# Mutations in a minibinder against a Hymenobacter fibronectin type III domain protein

The target is a fibronectin type III domain-containing protein from Hymenobacter, possibly a single domain of it. Its binding site is a largely hydrophobic patch of strands, bordered by loops that carry acidic residues.

Target sequence: MGEPVPTEMSRTGFTVSFTTQNPGDTKVEYGKTSALGTVVANATQTTKHNIALTDLQPGTVYYVKVSSTNAVGRSESAAVPMITDTKKRATSRTRTAEDAE

Starting minibinder, 79 residues: SEAFEEELPSAAPLAKLLRKFSDRNVRLFKKAKRTGGDPDYVVAQFRNMIRYMRDRKFSKKAIKEFEELLRKFEREEAQ

All structures and binding outcomes here are computed predictions, and none comes from an experiment.

Target residues are labelled as such throughout; all others belong to the binder. In helix 1 of the starting design, L17, K20 and F21 together cover target Y63, V80, P81 and I83, while R24 and R27 form salt bridges with target E3. In helix 2, Y41 rests against target V5 and P6, and Q45 and N48 hydrogen-bond to the backbone of target I83. Each variant is made from, and compared with, the best design so far, called the working design.

## L to A at position 17, R to E at position 24, Y to F at position 41

The predicted effect is strongly negative. The binder adopts a different pose: residue 17 leaves target Y63 and P81 for target G59, E24 takes its place, and F41 moves to target E3 and V80. Replacing the salt bridge to target E3 with like charges plausibly contributes, although no mutation is isolated.

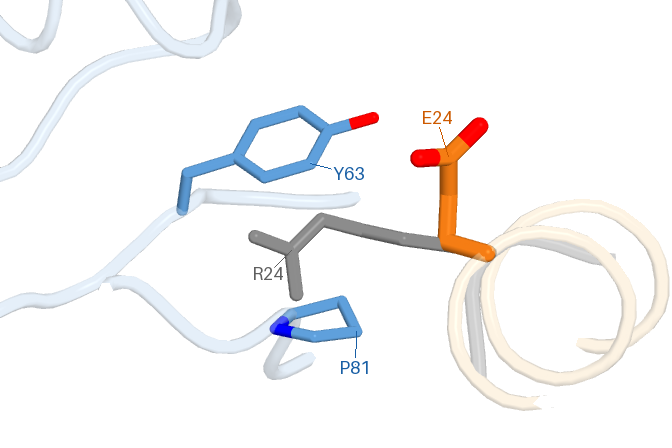
R to E at position 24 with target Y63 and P81, the old binder overlaid on the new pose (old side chain gray, new orange, target residues blue). Each close-up shows one of several predicted models, with close polar atoms joined by dashes; the text follows the consensus of the predictions, so the two can differ.

## L to R at position 28, R to D at position 51

This pair is expected to hurt. R28 keeps the leucine's contacts with target E3 and V5, and D51 adds a hydrogen bond to target T86. A44 and Q45 reach target M9, but R24 loses its bond to the backbone of target P4, which may outweigh these gains.

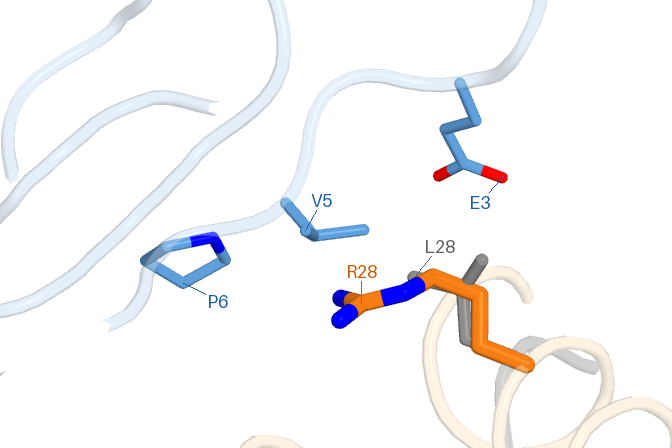
L to R at position 28, with target E3, V5 and P6.

## R to V at position 24, Y to W at position 41

Together these have a negative predicted effect. W41 meets target V5 and P6 as tyrosine does. V24 still touches target V80, but its short, nonpolar side chain cannot bond to target E3 or P4, a likely cost.

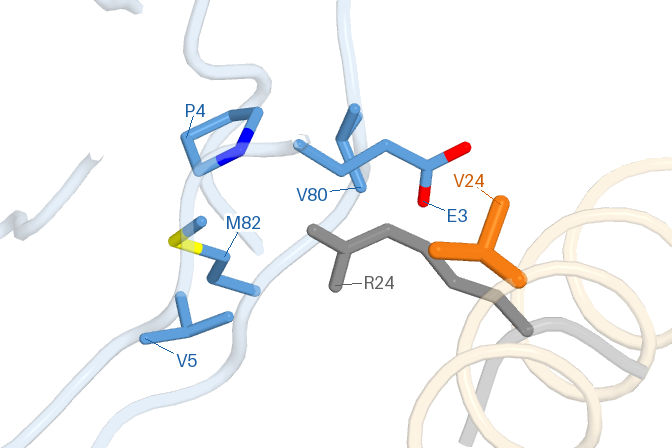
R to V at position 24, with target E3, P4 and V80.

## Q to Y at position 45, N to A at position 48

The variant is expected to hurt binding greatly, and it cannot be placed reliably on the target. Both original amides bond to the backbone of target I83, and N48 also bonds to target D85, so replacing them probably removes the anchor of helix 2.

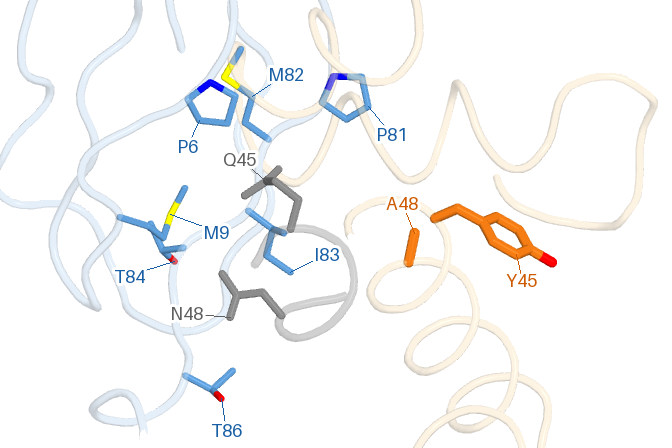
Q to Y at position 45 and N to A at position 48, overlaid on the earlier pose, with target P6, I83 and T84.

## R to N at position 24, Y to R at position 41

A large negative effect is predicted. N24 only grazes target E3 and P4, and residue 41 leaves target V5 and P6 for target T7. N48 also loses its backbone bond to target I83. Asparagine seems too short to replace arginine, and a charge may suit the valine and proline surface poorly.

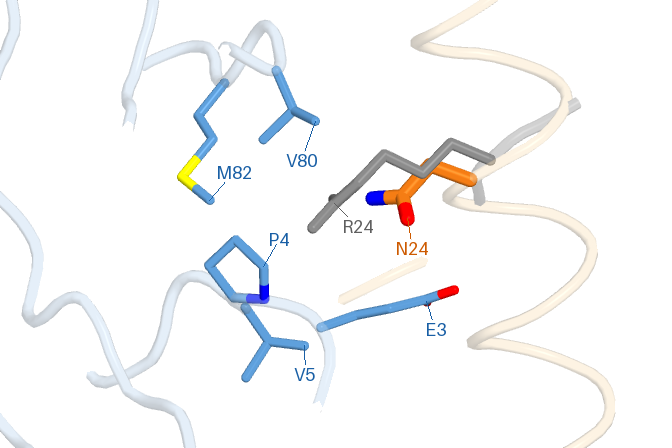
R to N at position 24, with target E3, P4 and V80.

## K to R at position 20, L to Q at position 28

These helix 1 mutations are expected to hurt. R20 keeps the backbone bond to target A79 but loses contact with target V80 and P81. Q28 trades packing against target E3 and V5 for a hydrogen bond to that glutamate, which may not repay the lost nonpolar contact.

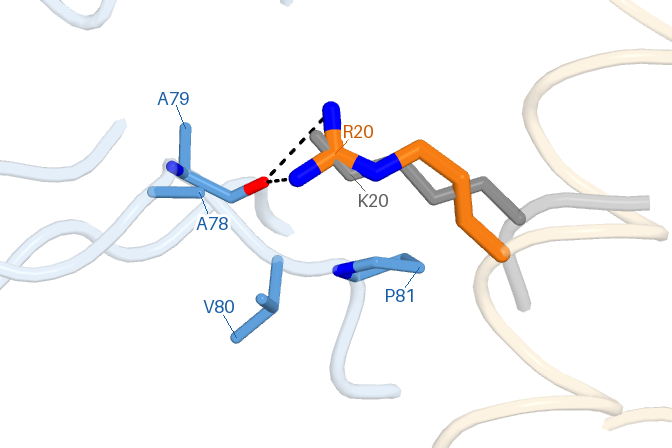
K to R at position 20, with target A79, V80 and P81.

## L to M at position 17, F to Y at position 21, Q to M at position 45

The predicted effect is sharply negative, with no dependable binding arrangement. Methionine cannot reproduce the side-chain bond from Q45 to target I83, and tyrosine may bring a hydroxyl against nonpolar target P81 and I83. The share of each mutation is unknown.

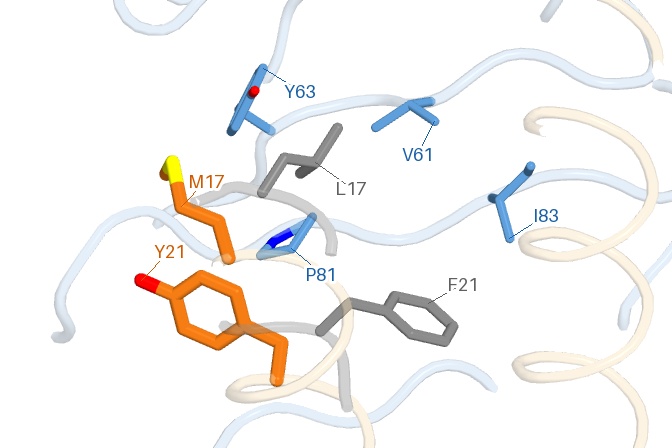
F to Y at position 21 and L to M at position 17, overlaid on the earlier pose, with target Y63, P81 and I83.

## D to S at position 38, Y to L at position 52

This pair is expected to help, and both mutations enter the working design. Loop residue 38 has no stable target contact before or after. L52 only brushes target V61 and I83, where tyrosine packs, and K20 and M49 also lose contacts. The contacts therefore do not explain the gain, though removing a negative charge might suit a site with acidic borders.

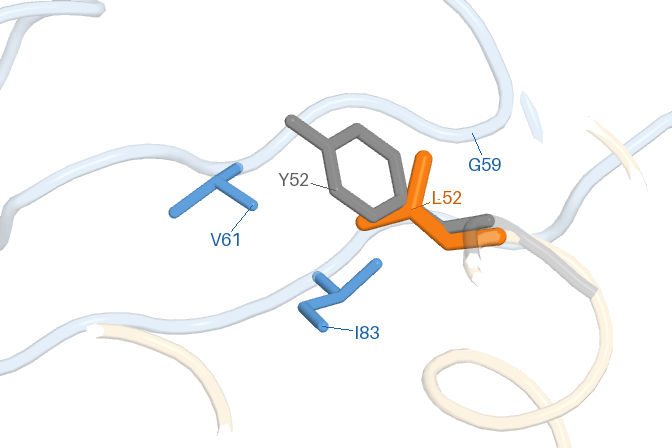
Y to L at position 52, with target G59, V61 and I83.

## F to W at position 21, M to W at position 49, R to L at position 51

These mutations are expected to hurt badly, and no reliable pose emerges. In the working design, F21 lies against target P81, M82 and I83, M49 skims that same isoleucine, and R51 meets target T86. Two tryptophans may overcrowd the center of the interface.

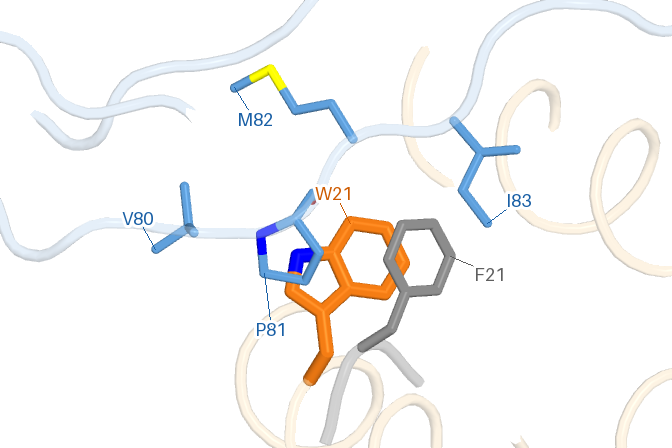
F to W at position 21, overlaid on the earlier pose, with target P81, M82 and I83.

## P to K at position 13, Y to F at position 41, E to A at position 77

The predicted effect is positive, and all three are carried forward. F41 retains contact with target V5 and P6, suggesting that the hydroxyl is dispensable. Positions 13 and 77 make no steady target contact before or after. Replacing proline could stabilize helix 1, but no single mutation can be credited.

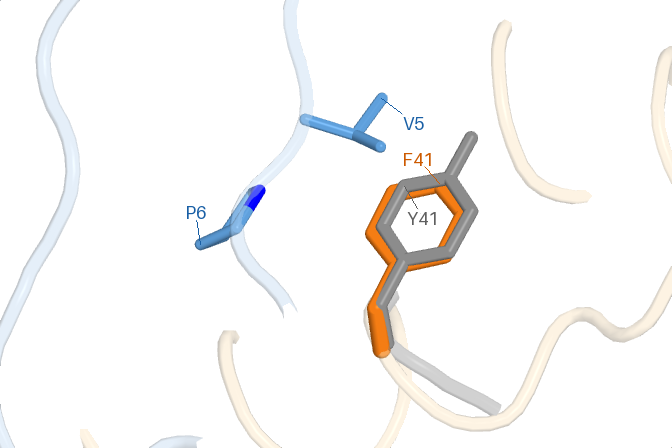
Y to F at position 41, with target V5 and P6.

## D to Y at position 40, K to R at position 61

Here the predicted effect is strongly negative. Neither position, in helices 2 and 3 respectively, steadily touches the target in either design. N48 loses its packing against target T84 and D85, suggesting an indirect disturbance whose cause is unclear.

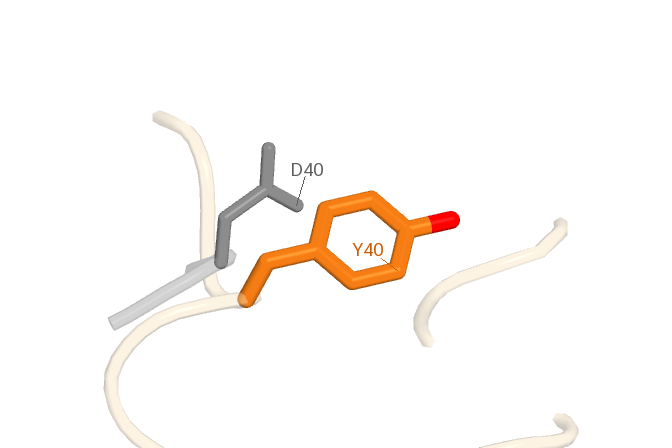
D to Y at position 40, with no target residue near enough to draw.

## D to Y at position 40, A to N at position 44

The combination is expected to hurt. Y40 again makes no lasting contact, whereas N44, unlike alanine, touches target M9 and hydrogen-bonds to target D85. M49 and L52 gain contact with target I83, but N48 stops packing against target D85, perhaps because the two asparagines compete.

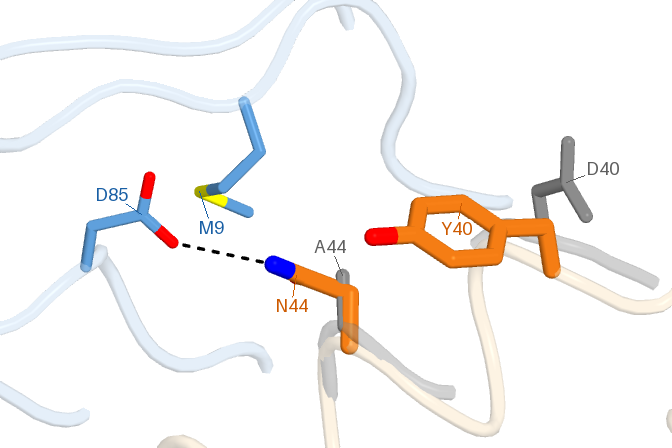
A to N at position 44 and D to Y at position 40, with target M9 and D85.

## D to Y at position 40, A to N at position 44, K to R at position 64

A negative effect is predicted here too. Residue 64, in helix 3, does not engage the target as lysine or arginine. The pose shifts, N44 makes the same new contacts, and N48 again loses packing against target D85. All three Y40 variants share that loss, so N44 need not be its cause.

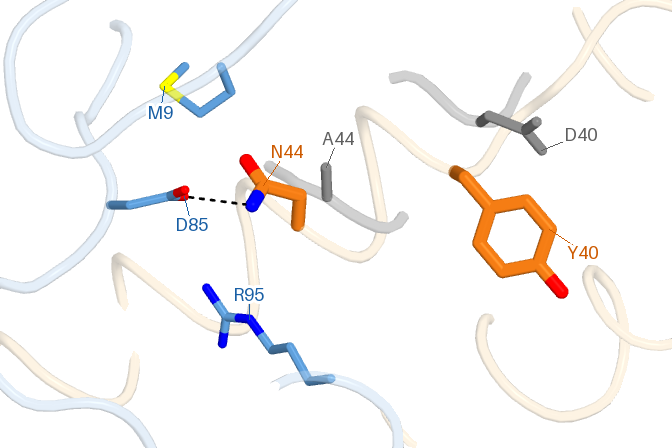
A to N at position 44 and D to Y at position 40, with target M9, D85 and R95.

## F to P at position 4, R to D at position 51

These two are expected to hurt. Loop residue 4 remains without steady target contact, while D51 adds a hydrogen bond to target T86 and the pose shifts. Both D51 variants fall behind, possibly because of repulsion from nearby target D85, though neither isolates the mutation.

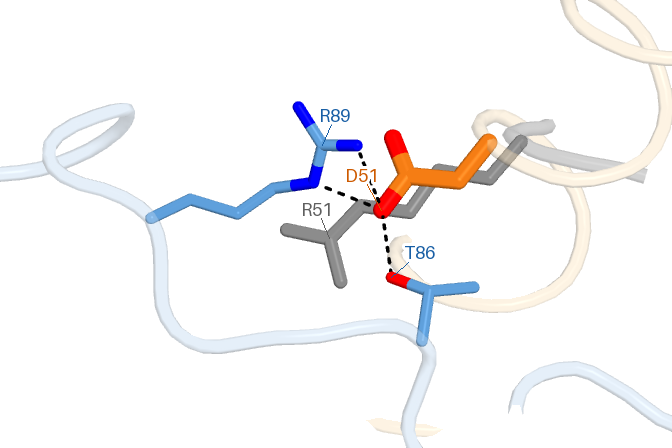
R to D at position 51, with target T86 and R89, the old binder overlaid on the new pose.

## R to I at position 24, Q to G at position 45, M to K at position 49

The predicted effect is severely negative, and the binder's placement becomes uncertain. The side chains of R24 and Q45, which bond to target E3, P4 and I83, are gone. Glycine may also loosen helix 2, and K49 would put a charge beside hydrophobic target I83.

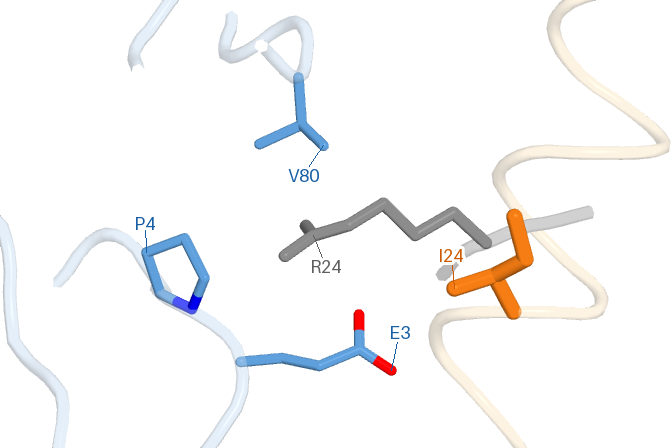
R to I at position 24, overlaid on the earlier pose, with target E3, P4 and V80.

## S to A at position 22, F to W at position 41, E to R at position 68

This set is expected to hurt. Positions 22 and 68 form no stable target contacts before or after. W41 still covers target V5 and P6, but the pose shifts. The larger ring may fit less well, consistent with the earlier W41 variant.

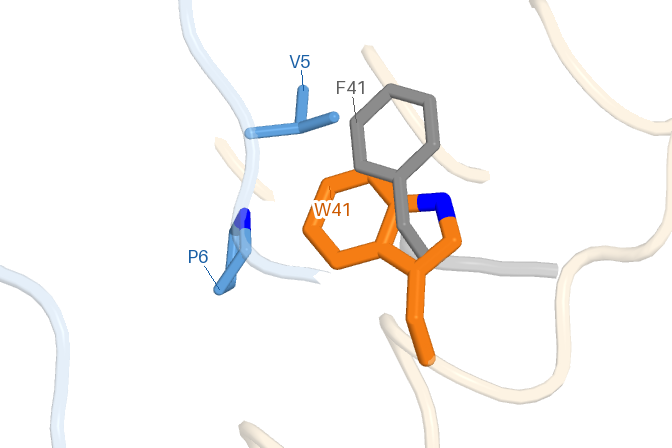
F to W at position 41, with target V5 and P6.

## The final design and what the target favors

The best design is predicted to bind better than the start, with a confidently modelled interface. It carries P to K at position 13, D to S at position 38, Y to F at position 41, Y to L at position 52 and E to A at position 77.

Final sequence: SEAFEEELPSAAKLAKLLRKFSDRNVRLFKKAKRTGGSPDFVVAQFRNMIRLMRDRKFSKKAIKEFEELLRKFEREAAQ

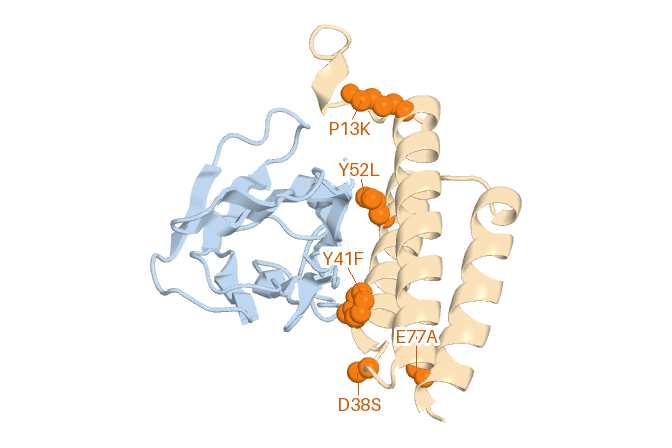
The final complex, with the target pale blue, the binder pale orange and side chains that differ from the start as orange spheres.

The predictions favor moderately sized hydrophobic side chains over the strands: L17 against target V61, Y63 and P81, F21 against target P81, M82 and I83, and F41 against target V5 and P6. Around these, they favor long cationic side chains at positions 24 and 27 for target E3, and amides at positions 45 and 48 for the backbone of target I83. N48 also bonds to target T84 and D85, while L28 and R51 meet target E3 and T86, respectively.

Because every variant combines mutations, what to avoid is inferred. The predictions disfavor variants that replace R24, Q45 or N48, enlarge F21, make position 28 polar, or introduce Y40, W41 or D51. Extra contacts alone do not ensure better predicted binding, and both improvements leave the polar anchors in place.